The target is cutinase from Nocardia cyriacigeorgica.

Target sequence: MELVVARGTHEPGYLGAVVGDPLYAAVSDTVTVRVGAYAVRYPADLLDPASVSTGTTDLVDHLVARSAHCPAQRYIVAGYSQGALVVHGALGTGVMALMPGIRQLPPAIAPRIAAVLLFGDPLRLNAWSVTDMYAGRTRNFCAPGDPICELGAMNPDAHVGYRDTIAAAADFAAHLL

Starting binder: QINMYDPEVQKEFVFFQQGKFRFKMAAIILFSLKKEGASEEEIEEAEELLEEKKEEFEEAKKKFIEEIEKQLKQ

The two are predicted to dock like this:
Amino acid sequence: MELVVARGTHEPGYLGAVVGDPLYAAVSDTVTVRVGAYAVRYPADLLDPASVSTGTTDLVDHLVARSAHCPAQRYIVAGYSQGALVVHGALGTGVMALMPGIRQLPPAIAPRIAAVLLFGDPLRLNAWSVTDMYAGRTRNFCAPGDPICELGAMNPDAHVGYRDTIAAAADFAAHLL
Amino acid sequence: QINMYDPEVQKEFVFFQQGKFRFKMAAIILFSLKKEGASEEEIEEAEELLEEKKEEFEEAKKKFIEEIEKQLKQ
């Protein structure tokens, strides 16, 4: 099992201090199988117009290469903030499938994605954000007050307030293994 | 009528949604810097970024509305 994380905009840490790093710890403590980790390599900034597409390319290339070397490899894919857009692009979910230059995961690899975990997702309110293929194994968390994912919300501090979601996210992923 | 599944409408809608995200995220970054007591230079840079992303968002919104209006003439 491998946890693949796209971190948020300017998020510090390895998988990301707000979500990815604590999520890896919680998943590792909750599941009975060995869990590896992969941090999606991309700028995660607002200045590079290719930041999201770079992330989707890295995510897809990693899963393709890893799956070719390890045919039984399964994944938990997580995205926080801008990283949620990266995950949408890679999985071809909702309107991100229509972005020019977005590389999508080959369909043959989609069954190896055991769970999708989204946090502070800019597309959460968009009815097209998750396809039926992933809907039954996707959990989408929005911290109360987060202006990025909650309609009319205006509390900027809520966008880094995902600590209370980590245990539920790990439990959700563990039940799908 | 307006077809939300039209590829050009969907393309402009995606750009509009990304512009909205970047604008909101720039506002969150500025708020966080002020709360942390960042330098005046850092705050000024974040204010410039916020204004830039606001302008980009308004332009993306304008292009989306223009695509909607183009389809109403058909």

All structures and binding changes here are computed predictions, unconfirmed by measurement.

Q: Is the F13L/Q18Y/R22A/S32F binder expected to keep, gain or lose binding?

A: It likely gains, and becomes the current lead. All four substitutions lie in helix 1. L13 still meets target V95 and W128, Y18 adds target L85 to its M99 contact, and A22 largely releases target L46. Where S32 had no steady partner, F32 covers target P156, D157 and V160. The new rings plausibly bury more nonpolar surface, though no substitution is isolated.

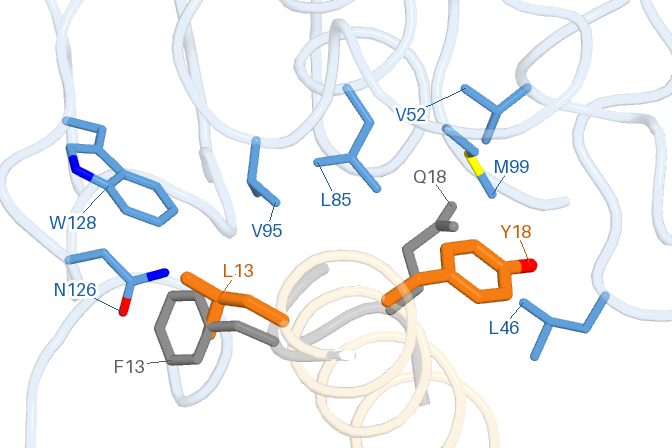
Q18Y and F13L near target L85, V95, M99 and W128, with old side chains gray, new ones orange and target residues blue. These views use one predicted model apiece and draw its polar contacts as dashes; only those that persist from model to model count as bonds in the text.

Q: Which binds more strongly, L13E/Q17E/F21N/K35G or the current lead?

A: The current lead, by a wide predicted margin. The candidate has no reliable modelled placement. Binder F21 had filled a pocket of target S81, Q82, L85, P122 and I148, which polar asparagine probably fills poorly. Glutamates also arrive beside nonpolar target V95, and G35 cannot form the salt bridge to target D157.

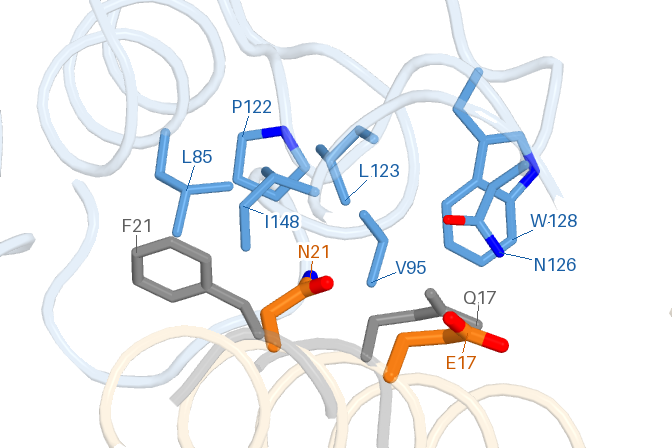
F21N and Q17E near target L85, V95, N126 and I148.

Q: What happens to binding with F21L/L49W?

A: Predicted binding drops sharply, and the binder's placement becomes uncertain. Leucine may underfill the pocket that held F21, or tryptophan may crowd target L46, which L49 touched from helix 2.

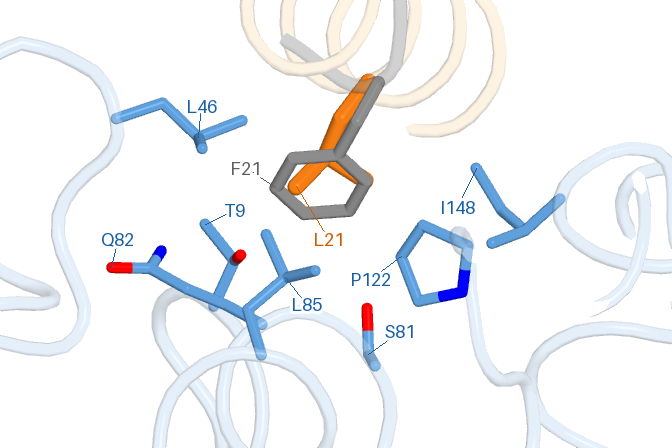
F21L near target Q82, L85, P122 and I148.

Q: Would Q10I/K24A/M25V/A26F strengthen binding?

A: No, it is predicted to weaken greatly. I10 keeps target L98, but A24 loses the hydrogen bond to the target's P147 backbone, and shorter V25 no longer reaches target H159. F26 meets target L46 and L47 while binder L49 and K53 lose L46, suggesting that the ring displaces helix 2.

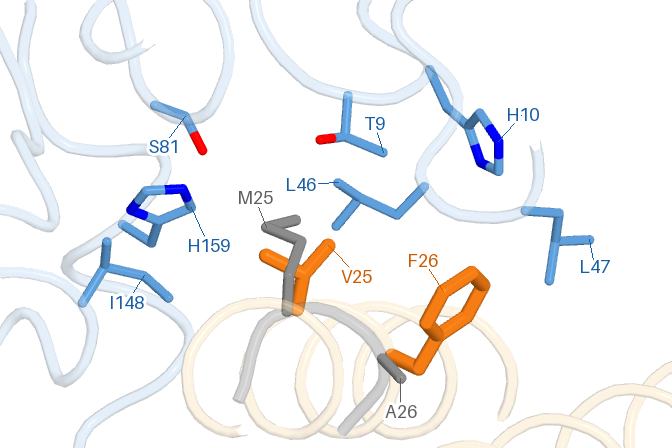
M25V and A26F near target T9, L46, L47 and H159.

Q: Say we engineer in Y18Q/I29M/F31V/K53S. Gain, loss or no real change?

A: A large predicted loss. Q18 gives up target L85, V31 gives up target D157, and S53 loses the hydrogen bond to the target's L46 backbone. M29 keeps target H10 and adds L46, apparently too little to offset the shrunken side chains.

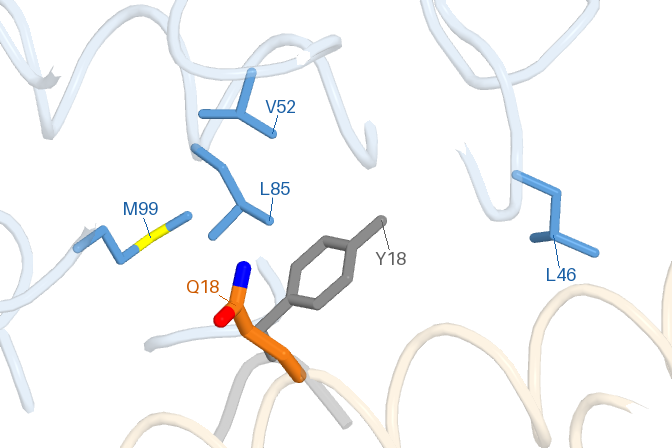
Y18Q near target L85 and M99.

Q: Should I prioritize F21Y/A26G/F31A/L49M?

A: No, predicted binding falls. Y21 stays in the pocket and hydrogen-bonds to target T9 and Q82, while M49 adds target L47. However, A31 loses target D157, and G26, still only grazing target L46, may loosen the helix. Burying tyrosine's hydroxyl could also cost more than its bonds repay.

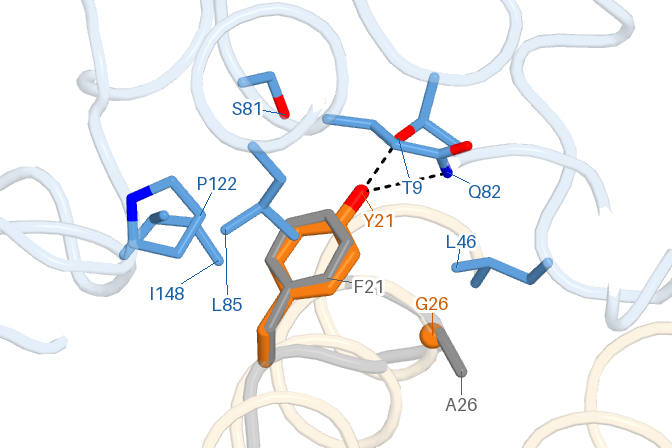
F21Y and A26G near target T9, L46 and Q82.

Q: Is Q17E/F21V/F31A/K35F expected to keep, gain or lose binding?

A: It likely loses heavily, with no dependable bound arrangement. Valine is probably too small for the pocket around binder F21. A31 removes a ring from target P156, F35 cannot pair with target D157's charge, and E17 puts a charge where glutamine hydrogen-bonded to target N126.

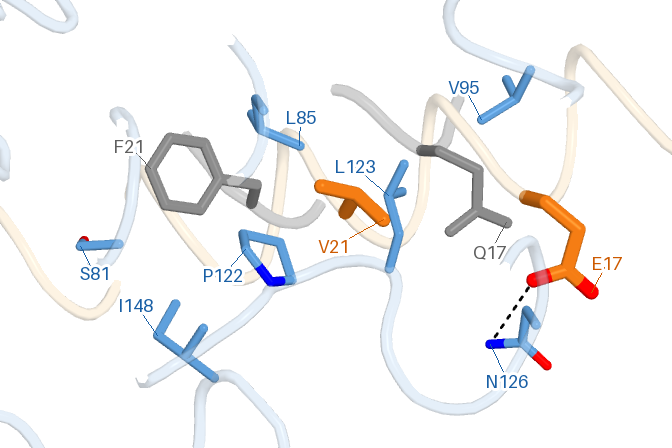
F21V and Q17E near target L85, P122, N126 and I148.

Q: How does K20F/F21L rank against the current lead?

A: It appears far weaker, and its position on the target is unresolved. Binder K20 had no steady contact to lose, so suspicion falls again on F21L, although F20 could do harm of its own. Hydrophobicity alone seems insufficient for this pocket.

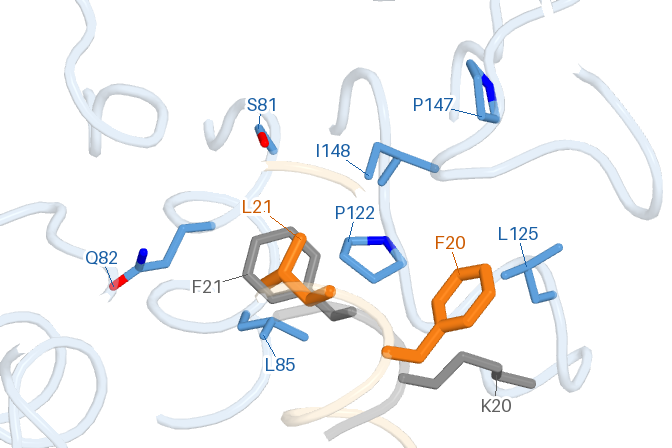
F21L and K20F near target L85, P122, L125 and I148.

Q: What does V14L/Y18F do to binding?

A: Predicted binding stays put. L14 adds target M96 and W128 to V95 and M99. F18 keeps target L85 and M99 and adds M96, suggesting that the tyrosine hydroxyl is dispensable. Nearby, binder L13 loses target V95 and binder F15 loses target P100, perhaps cancelling the gains.

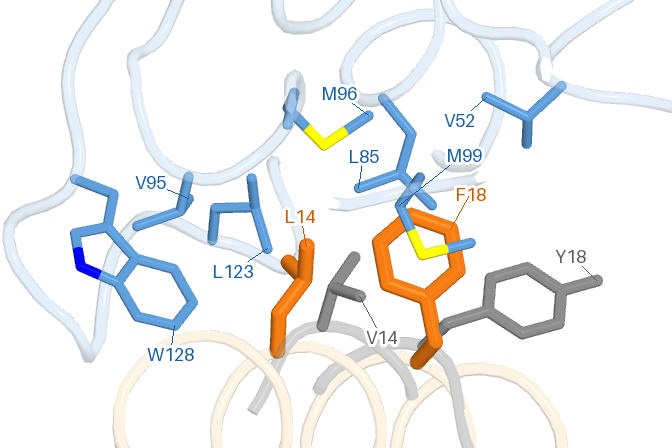
V14L and Y18F near target L85, V95, M96 and M99.

Q: If the binder carried Q10F/Q17F, would it bind more strongly?

A: No, binding is expected to stay about the same. F10 meets target L98 as glutamine did. F17 trades the hydrogen bond to target N126 for nonpolar contact spanning L85, V95, P122, L123 and W128, possibly an even exchange.

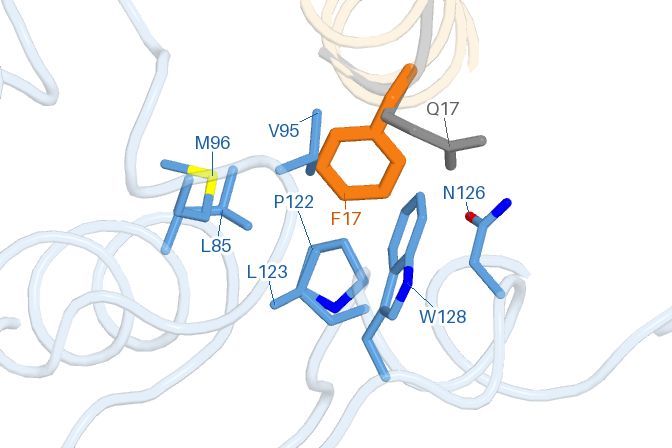
Q17F near target V95, L123, N126 and W128.

Q: Gain, loss or no real change with Q10L/Q17P/K20L/K73A?

A: A predicted loss. L10 retains target L98, L20 merely brushes target L125, and position 73 stays out of contact. P17 touches target W128 but gives up V95 and the N126 hydrogen bond. Since the F17 candidate fared well enough without that bond, proline's disruption of the helix is a likelier cause.

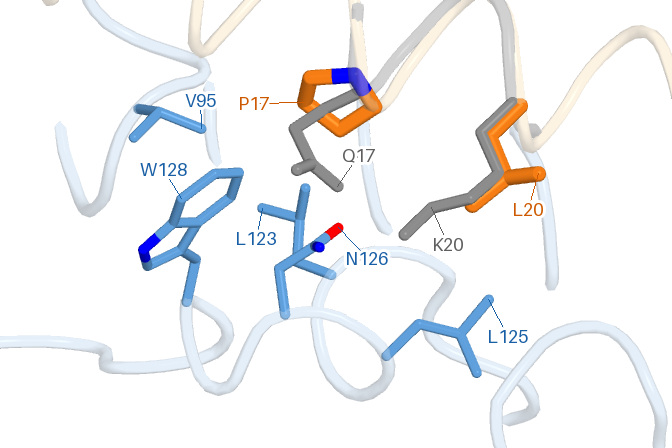
Q17P and K20L near target V95, L125, N126 and W128.

Q: Does F21L/M25T/I29D/L49M deserve priority?

A: No, predicted binding falls steeply, leaving no trustworthy placement. Besides removing the ring at 21, it shortens binder M25, which spanned target T9, L46 and H159, and puts a charge where binder I29 met target H10. Together these probably strip the interface's nonpolar center.

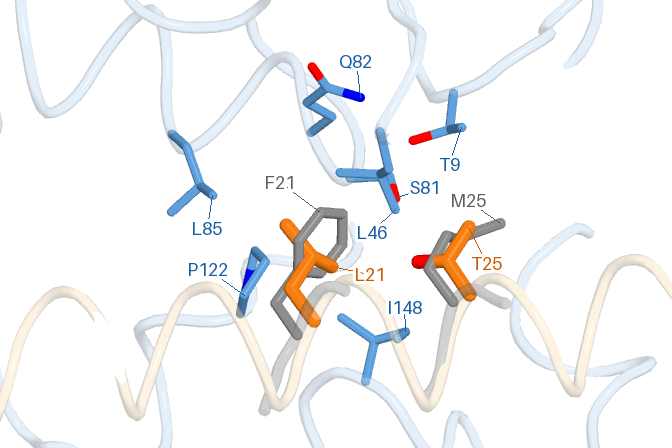
F21L and M25T near target T9, L46, L85 and I148.

Q: Would you expect L13A/A26G to keep, gain or lose binding?

A: Likely to keep it. A13 leaves target W128 and only skims V95, while G26, like alanine, hardly reaches target L46. Both positions seem peripheral, which also makes A26G a less likely culprit in the earlier F21Y candidate.

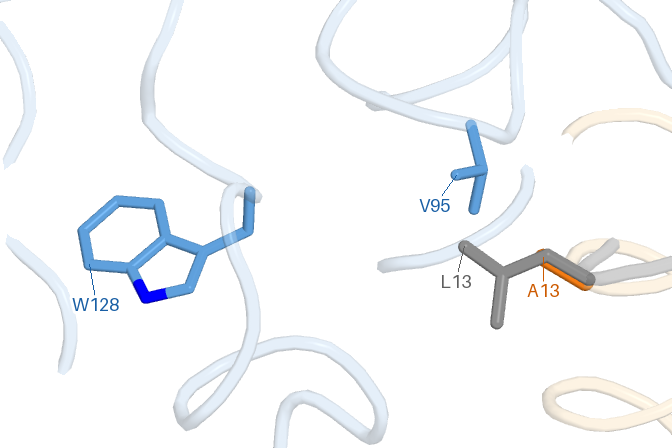
L13A near target V95 and W128.

Q: Which is stronger, Q10N/I28N/F31W/K35H or the current lead?

A: The current lead is predicted to be much stronger, and the candidate cannot be placed with confidence. Binder I28 nestled among target P147, I148, P156 and H159, a largely nonpolar patch ill suited to asparagine. W31 may crowd target P156, H35 probably forfeits the D157 salt bridge, and N10 shortens the reach toward target L98.

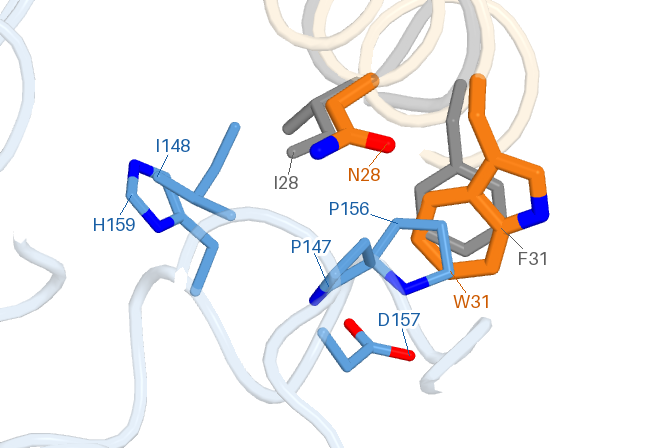
I28N and F31W, overlaid on the current lead's pose, near target I148, P156, D157 and H159.

Q: What happens to binding if I introduce Q1G/V14A?

A: Predicted binding increases, making this the current lead. Position 1, in a loop, has no steady contact either way. A14 keeps valine's partners, target V95 and M99, while binder M4 picks up target W128 and binder F15 picks up target M99. Alanine favors helices and may let its neighbors settle closer, but the contacts do not clearly explain the gain.

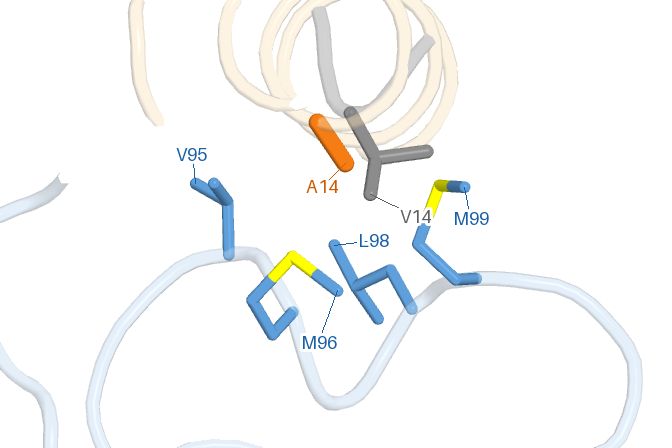
V14A near target V95 and M99.

The best design overall carries Q1G/F13L/V14A/Q18Y/R22A/S32F: GINMYDPEVQKELAFFQYGKFAFKMAAIILFFLKKEGASEEEIEEAEELLEEKKEEFEEAKKKFIEEIEKQLKQ

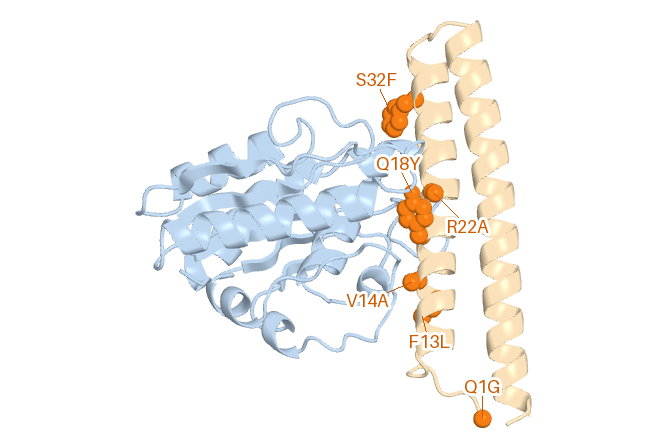
The final complex, with the target pale blue, the binder pale orange and side chains that differ from the start as orange spheres.

The predictions favor a mostly nonpolar face on binder helix 1, centered on F21 in the pocket formed by target Q82, L85, P122 and I148. Every candidate replacing F21 fares worse, though each carries other substitutions, and only the tyrosine one retains a credible placement. Around it, they favor long, nonpolar M25 reaching target H159, aliphatic I28 against target I148 and P156, a ring at 18 over target L85 and M99, and phenylalanines at 31 and 32 by target P156.

Polar links appear worth keeping at the edges: binder K35 to target D157, and binder K24 and K53 to the target backbone at P147 and L46. Binder positions 10, 13, 14 and 17 seem more forgiving, with alanine at 14 in the best design. The predictions argue against small or polar side chains at 21, 25 and 28, proline within helix 1, and bulky rings at 26 or 49 beside target L46.